# Shaping a nanobody for ribosomal protein eL30

An arginine sits in a surface loop of eL30, directly after a pair of tyrosines, putting a long, positively charged side chain beside two aromatic rings. This protein of the eukaryotic large ribosomal subunit is our target, and the binder is a nanobody of 119 residues.

The target sequence: MVATKKTKKSLESINSRLQLVMKSGKYVLGYKQTLKMIRHGKVKLVILANNCPALRKSEVEYYAMLAKTGVHHYSGNNIELGTACGKYYRVCTLAIIDPGDSDIIRNMPEQTGEK

The starting nanobody: QVQLVESGGGLVQAGGSLRLSCTASGRTFDDYSIAWFRQAPGKEREFLATVDVATGGTYYMDSVKGRFTISRDKGKNTVYLQMDSLKPEDTAVYYCTAADEDDPEEDYWGQGTQVTVSS

Computed backbone of the complex, before any changes:
């Protein structure tokens, strides 16, 4: 599969929506805090970087499935996701508690190859 | 907990090079992103570059892109900042910092190493 113009536009769109969540919403960053919030039923959406370690990815997906929480597989790596969140460090996993002014929940781009 | 020690600073003529080292002790280096900052007298701390120790992924600010190179040696728990084509404007105290996405409120900082670039 070759990246298309639609795929690149979708990534730019999600980054802009993430920035607005960081400014106006509620969220947690990181694997441990994400799992904690999923278990407490507070998460509206989980985002995973494309290079999230396999064990962490599987565990987060499992608990998200049990909690019926949506999971978005970010097309960029953990440095790109961290930079999109305004951080100077990698972020492989994050959870949105309250999207604030962002429409990221309403307008989540469809993921190629996801079920 | 991690402790960071910077080294390799010193006096260098403009156009010269230095390599700074940031060595971690206490915990496995792989858990962190390591970033370099600098602070010139009377100025705010400036972010320069970062590396994800586990994957080697990097990011550079435009002000140093092409002149500075960040790298890591996982076996020595050390991150390097290779600084080439140094300018007097690069004179500052250089700090490394370690951050983990799972403990975002607990940044670890070294004591800093002085770099002075003479004209």
């Amino acid at each position: 599969m070759v990246a298309t113009k639609k795929t690149k536009k979708s990534l730019e769109s999600i980054n802009s929506r993430l920035q607005l969540v960081m400014k106006s919403g509620k969220y947690v960053l990181g694997y441990k805090q994400t799992l904690k919030m999923i278990r407490h039923g507070k998460v509206k959406l989980v985002i995973l970087a494309n290079n999230c370690p396999a064990l962490r990815k599987s565990e987060v997906e499992y608990y998200a499935m049990l909690a019926k929480t949506g999971v978005h597989h970010y097309s960029g790596n953990n440095i790109e996701l961290g930079t999109a969140c305004g951080k100077y460090y990698r972020v492989c996993t994050l959870a949105i508690i309250d999207p604030g002014d962002s429409d990221i929940i309403r307008n989540m781009p469809e993921q190629t190859g996801e079920k | 907990q991690v402790q960071l020690v910077e080294s390799g600073g010193g006096l260098v003529q403009a156009g010269g090079s230095l390599r700074l080292s940031c060595t971690a002790s206490g915990r496995t280096f792989d858990d962190y992103s390591i970033a370099w900052f600098r602070q010139a007298p009377g100025k705010e701390r400036e972010f320069l570059a970062t590396v994800d120790v586990a994957t080697g992924g990097t990011y550079y600010m435009d002000s140093v892109k092409g002149r500075f190179t960040i790298s890591r040696d996982k076996g020595k728990n050390t991150v390097y900042l290779q600084m080439d084509s140094l300018k007097p404007e690069d004179t500052a105290v250089y700090y490394c910092t370690a951050a983990d996405e799972d403990d975002p409120e607990e940044d670890y900082w070294g004591q800093g190493t002085q770099v002075t670039v003479s004209s």

Every structure and binding effect here is computed rather than measured, however believable it may look. Residues are numbered sequentially along each chain, without an antibody numbering scheme. Each variant is made from the current lead, the best design so far, and compared with it.

## The binding loops: CDR1, CDR2 and CDR3

The starting nanobody is the current lead, and the model cannot place it reliably on eL30, so its residues have no known partners.

We begin in CDR3 with glycine in place of Ala99, which removes a methyl group and loosens the backbone. Predicted affinity is essentially unchanged. The placement stays uncertain, and the starting design remains the lead.

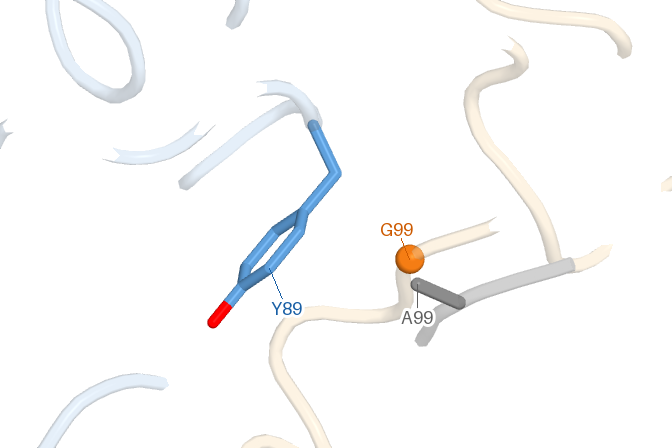
Glycine in place of Ala99 with target Tyr89, in close-up colors of gray for the old side chain, orange for the new and blue for the target. Dashes in these pictures mark polar contacts in a single prediction; the text counts only contacts that most of the models share.

In CDR2, histidine in place of Asp52 comes with tyrosine in place of Gly57. Computed binding goes down. The pair removes a negative charge and adds two rings, but without a dependable pose neither change can be singled out.

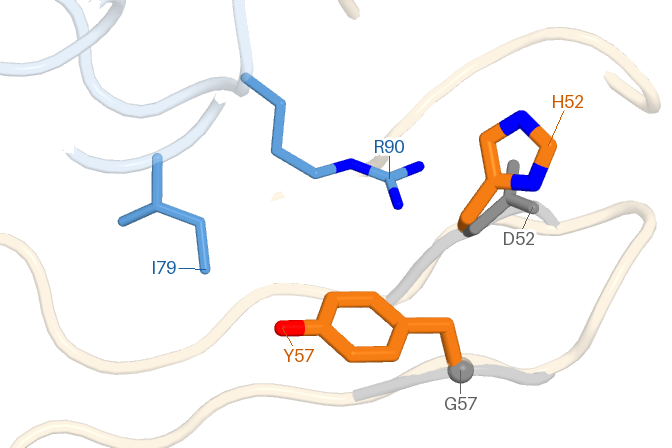
Histidine in place of Asp52 and tyrosine in place of Gly57, with target Ile79 and Arg90 and the old binder laid onto the new pose.

The next variant has glutamate in place of Tyr32 in CDR1 and isoleucine in place of Thr50 in CDR2. It is expected to be a weaker binder. Both positions lose a hydroxyl and one loses a ring, though there are no trustworthy contacts to say what matters.

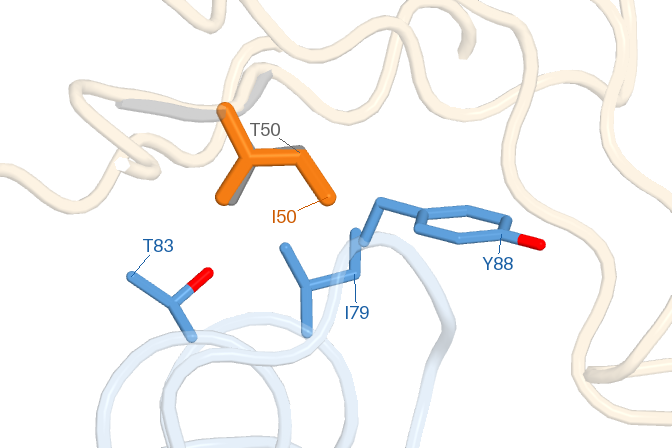
Isoleucine in place of Thr50, with target Ile79, Thr83 and Tyr88 and the old binder laid onto the new pose.

Asparagine in place of Asp31 and serine in place of Asp102 neutralize an acid in CDR1 and another in CDR3. This variant comes out behind in the prediction, again with no settled pose. The target is rich in lysine and arginine, so losing negative charge may reduce the overall attraction.

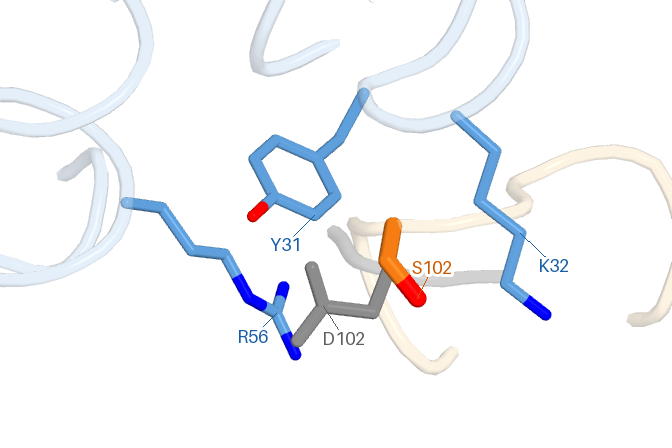
Serine in place of Asp102, with target Tyr31, Lys32 and Arg56 and the old binder laid onto the new pose.

Asparagine in place of Asp100 removes a CDR3 charge while keeping nearly the same shape. Predicted binding holds about level, and the lead stays as it is. The pose is still unresolved, but this particular charge appears dispensable.

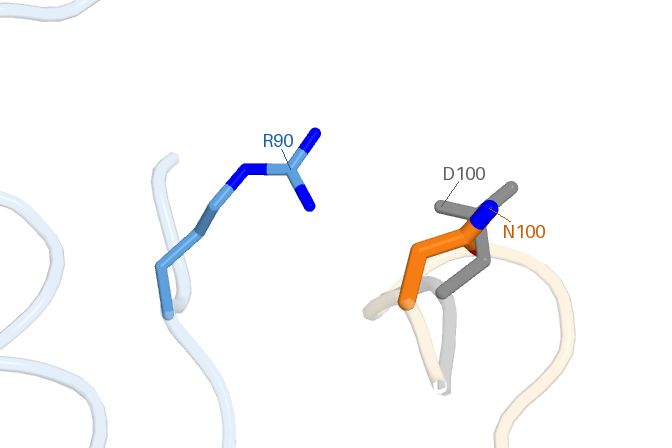
Asparagine in place of Asp100, with target Arg90.

Valine in place of Thr50 is paired with asparagine in place of Asp102, both close matches in shape. Predicted affinity falls. With no reliable placement, the cost could lie in the missing hydroxyl, the missing charge or both.

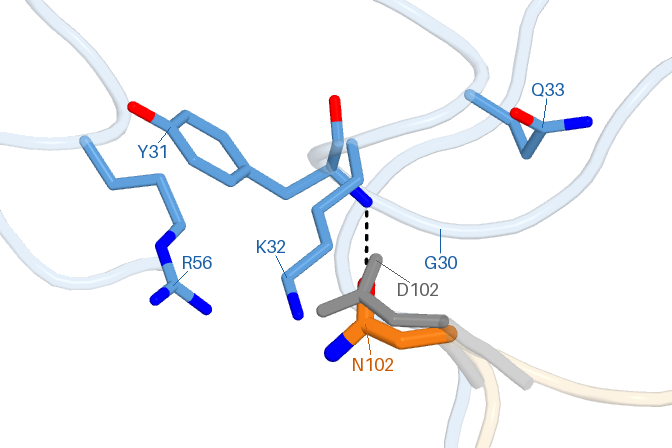
Asparagine in place of Asp102, with target Gly30, Tyr31, Lys32, Gln33 and Arg56.

Tryptophan in place of Glu101 exchanges a flexible CDR3 acid for the largest aromatic side chain. Predicted binding is weaker. No convincing pose emerges to tell added bulk apart from lost polarity.

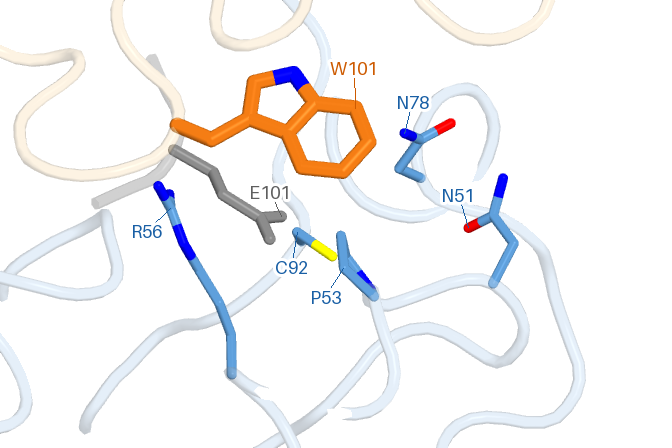
Tryptophan in place of Glu101, with target Asn51, Arg56, Asn78 and Cys92 and the old binder laid onto the new pose.

Another variant puts aspartate in place of Tyr59 in CDR2 and serine in place of Asp100. It comes out behind in the prediction and remains poorly placed. Its net charge matches the lead's, so overall charge cannot be the whole story.

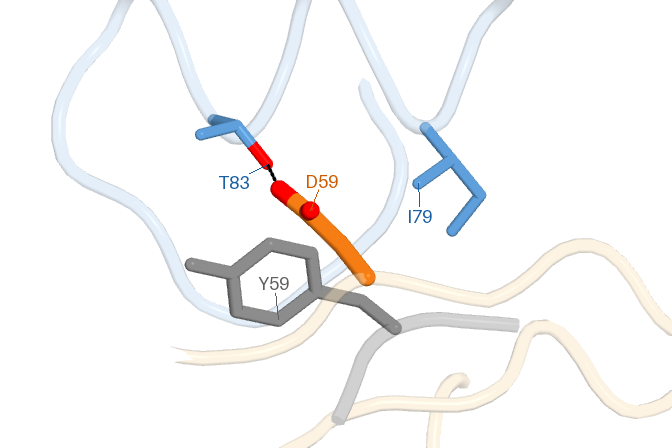
Aspartate in place of Tyr59, with target Ile79 and Thr83.

Proline in place of Glu101 stiffens CDR3 and removes a backbone NH. Computed binding goes down, and the pose stays uncertain. Tryptophan and proline have very different shapes, which suggests that both lack something glutamate supplies.

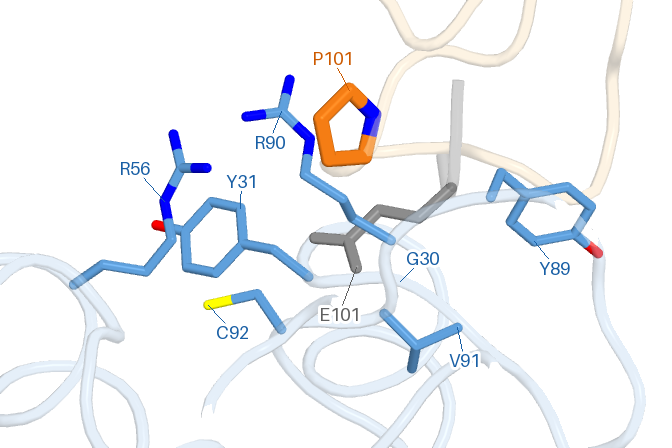
Proline in place of Glu101, with target Gly30, Tyr89, Arg90, Val91 and Cys92.

Isoleucine in place of Ala99 brings a larger, branched side chain into CDR3. Predicted affinity falls, with no firm placement to inspect. Since glycine is tolerated here, the position may simply have little room.

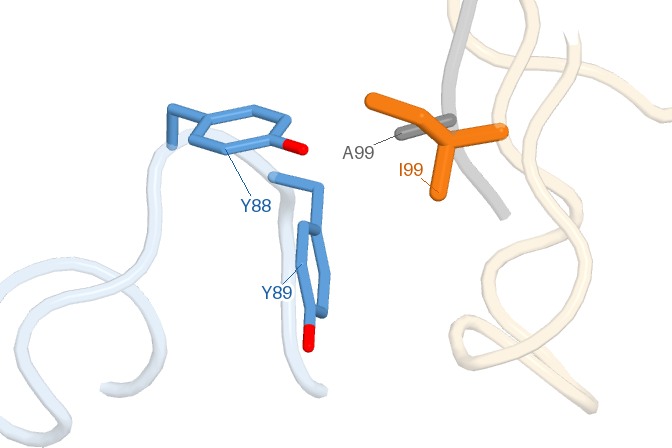
Isoleucine in place of Ala99, with target Tyr88 and Tyr89.

Back in CDR2, leucine in place of Gly57 adds a hydrophobic side chain where there is none. Predicted affinity rises sharply, and this variant becomes the current lead. The nanobody now takes a well-defined pose, with Leu57 resting against the target's Asn77 and Ile79. Leucine against isoleucine is a natural way to shield nonpolar surface from water, and that probably helps anchor the loop.

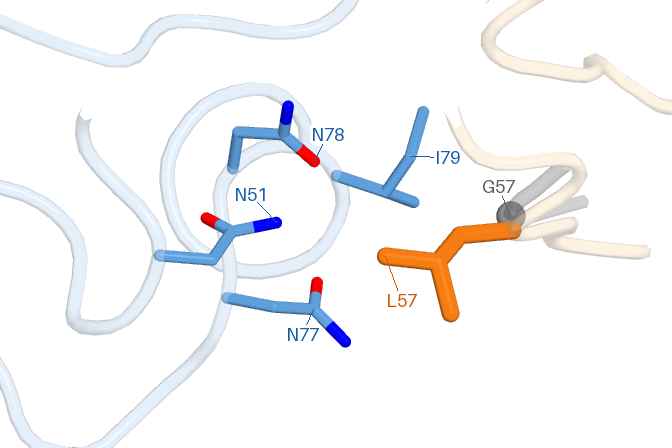
Leucine in place of Gly57, with target Asn51, Asn77, Asn78 and Ile79.

## Around the target's Tyr88, Tyr89 and Arg90

In the current lead, the binder's Ser33 lies against target Tyr89 and hydrogen-bonds to the backbone of Arg90. The binder's Thr50 meets target Tyr88 and bonds to its backbone. With phenylalanine in place of Ser33 and asparagine in place of Thr50, predicted binding is far weaker and the defined pose is lost. Small hydroxyl side chains suit a close approach to the target's main chain. A ring may crowd that space, or asparagine may present its polar atoms at an unsuitable angle, but the pair cannot separate these effects.

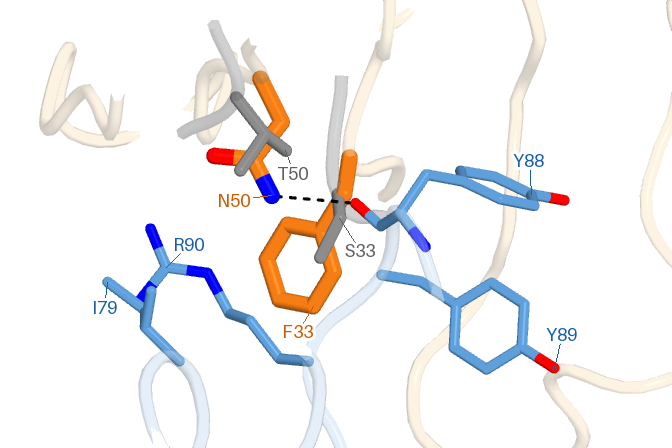
Phenylalanine in place of Ser33 and asparagine in place of Thr50, with target Ile79, Tyr88, Tyr89 and Arg90.

The binder's Asp52 forms a salt bridge with target Arg90, hydrogen-bonds to Asn78 and sits against Ile79 and Arg90. Methionine in place of Asp52 is tested alone. Computed binding drops steeply, and the model can no longer settle on a placement. Methionine offers the arginine no countercharge, so the short acid probably helps fix CDR2 in position. The earlier histidine also lacks that charge, although it comes with a second substitution.

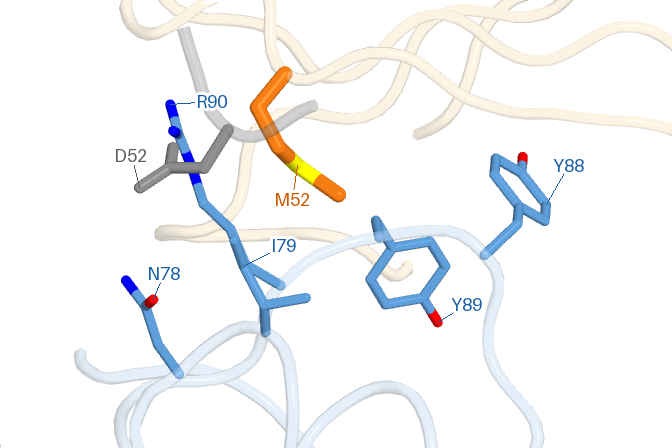
Methionine in place of Asp52, with target Asn78, Ile79, Tyr88, Tyr89 and Arg90.

## Where CDR2 and CDR3 meet the target

The next variant has tyrosine in place of Leu57 and leucine in place of Glu101. In the lead, Leu57 covers target Asn77 and Ile79, while Glu101 lies along target Gly30, Tyr89, Val91 and Cys92 and hydrogen-bonds to the Cys92 backbone. The variant is expected to be a much weaker binder, and it has no dependable pose. Losing Glu101 is a plausible cause, given the results for tryptophan and proline. Tyrosine may also fit poorly at 57, but it is never tested there alone.

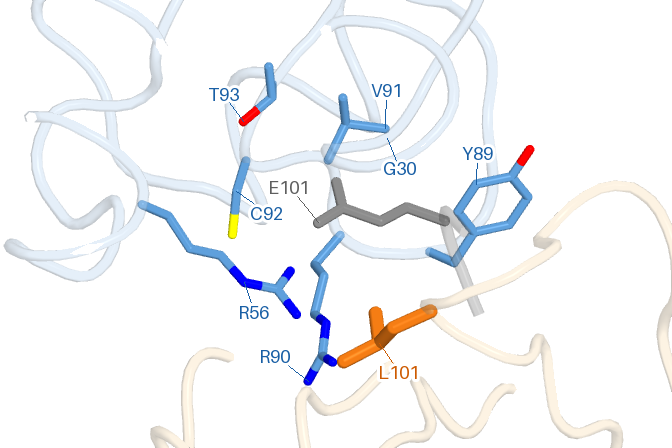
Leucine in place of Glu101, with target Gly30, Tyr89, Val91, Cys92 and Thr93 and the variant laid onto the earlier design's pose.

Glycine in place of Ala99 and asparagine in place of Asp100 now return together. In the lead, Ala99 rests against target Tyr89 and Asp100 only grazes Arg90. Predicted affinity rises, and both substitutions join the current lead.

Gly99 just brushes target Tyr88 and Tyr89, and Asn100 brushes Tyr89. Elsewhere, the binder's Glu101 gains a hydrogen bond to the backbone of target Thr93. The binder's Asp52 loses its bond to target Asn78, and its Asp102 loses both a backbone bond and close contact with target Lys32. CDR3 may be settling into a better position for Glu101, though these mixed changes do not fully explain the gain. Each substitution is neutral alone in the starting design, so the benefit may depend on the pairing, on Leu57 or on both.

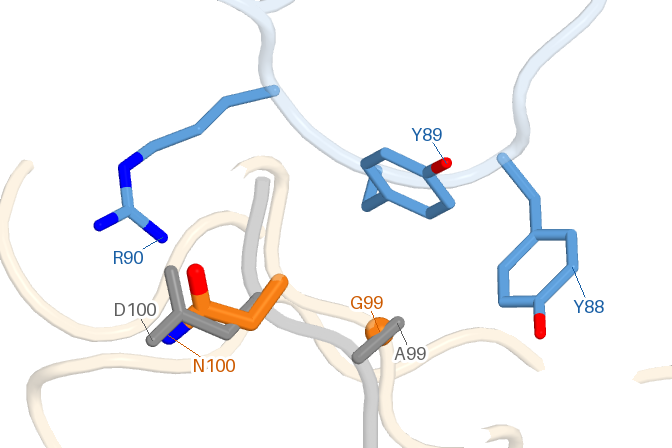
Glycine in place of Ala99 and asparagine in place of Asp100, with target Tyr88, Tyr89 and Arg90.

The binder's Tyr59 leans on Thr83, in a helix of the target. With threonine in place of Tyr59, the design comes out behind in the prediction. Thr59 makes only glancing contact with target Ile79 and Thr83, and the binder's Asp52 slips away from Ile79. The ring likely provides reach and surface that a short side chain cannot, which also fits the earlier variant carrying aspartate here.

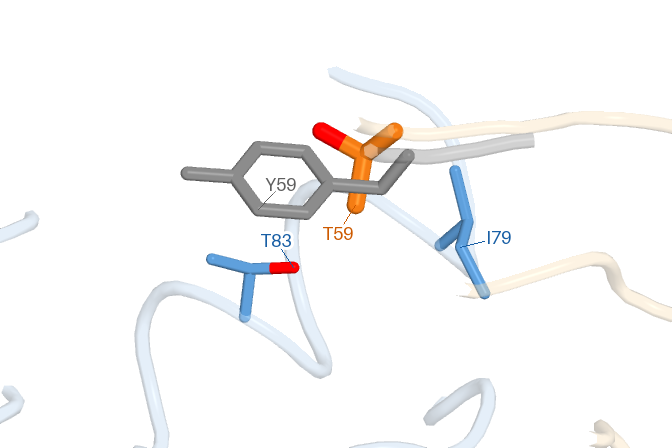
Threonine in place of Tyr59, with target Ile79 and Thr83.

## The target's Gly30 to Lys32, and the binder's CDR1

Glutamate in place of Asp102 and glutamate in place of Asp103 lengthen two CDR3 acids by one carbon each. In the lead, Asp102 hydrogen-bonds to the backbone of target Tyr31, and Asp103 has no lasting partner on the target. Predicted binding is stronger, so both substitutions are carried forward.

Glu102 lies against target Gly30 and Tyr31 and bonds to the backbone of both Tyr31 and Lys32. Backbone NH groups near the start of a helix are often free to bind a carboxylate, and the longer side chain may reach them more easily. Glu103 still makes no steady contact. That points toward position 102, although neither change is isolated.

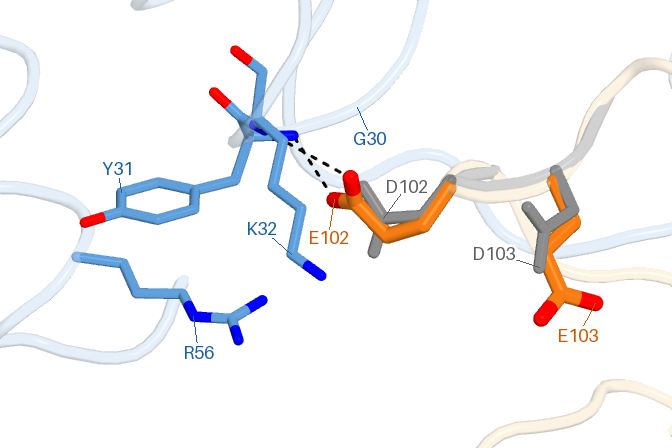
Glutamate in place of both Asp102 and Asp103, with target Gly30, Tyr31, Lys32 and Arg56.

Valine in place of Tyr32 shrinks a CDR1 residue that only skims target Arg90. Computed binding goes down sharply. Val32 skims Arg90 too, so the contacts do not explain the loss. The ring may support the shape of the binder's own loops, an idea consistent with the earlier variant carrying glutamate here.

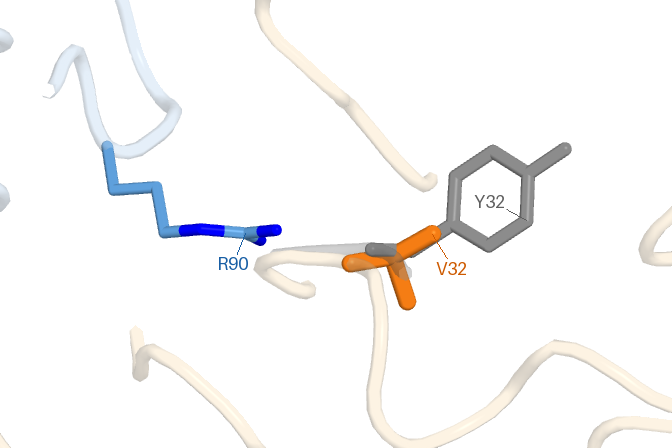
Valine in place of Tyr32, with target Arg90.

## The whole interface

The best design overall carries Leu57, Gly99, Asn100, Glu102 and Glu103. It has a confidently modelled interface and is expected to be a much stronger binder than the starting nanobody.

Its sequence: QVQLVESGGGLVQAGGSLRLSCTASGRTFDDYSIAWFRQAPGKEREFLATVDVATGLTYYMDSVKGRFTISRDKGKNTVYLQMDSLKPEDTAVYYCTAGNEEEPEEDYWGQGTQVTVSS

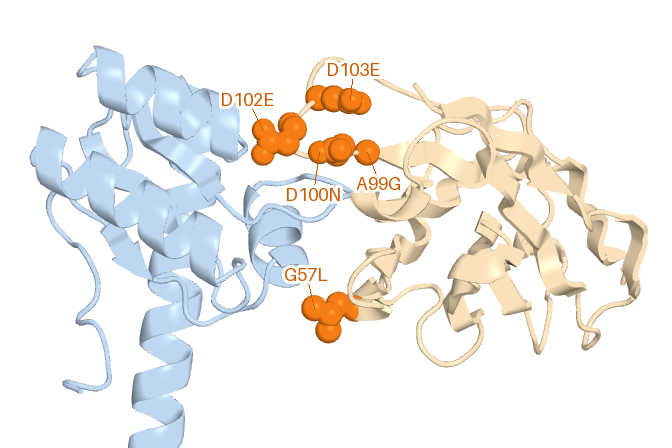
The final complex, with the target in pale blue, the binder in pale orange and the side chains that differ from the start as orange spheres.

The predictions favor a binder that surrounds the target's loop from Tyr88 to Cys92. Target Arg90 calls for an acid at binder position 52 and also takes a hydrogen bond from the backbone of binder Asp31. Small hydroxyl residues, Ser33 and Thr50, bond to the loop's main chain, while the framework's Phe37 and Phe47 give target Tyr88 an aromatic surface to rest on.

At the target's Ile79 helix, the models prefer leucine at binder position 57, the clearest single gain, and a tyrosine at 59 that reaches target Thr83. In CDR3 they favor glutamates that engage exposed backbone, with Glu101 at target Cys92 and Thr93 and Glu102 at target Tyr31 and Lys32. Just before these, a small residue at 99 and a neutral asparagine at 100 do well together.

The same predictions argue against nonpolar replacements for the binder's Asp52 or Glu101, bulk at 99, a short side chain at 59, and disturbing Ser33 and Thr50 together. They also favor keeping the binder's Tyr32, however little of the target it touches.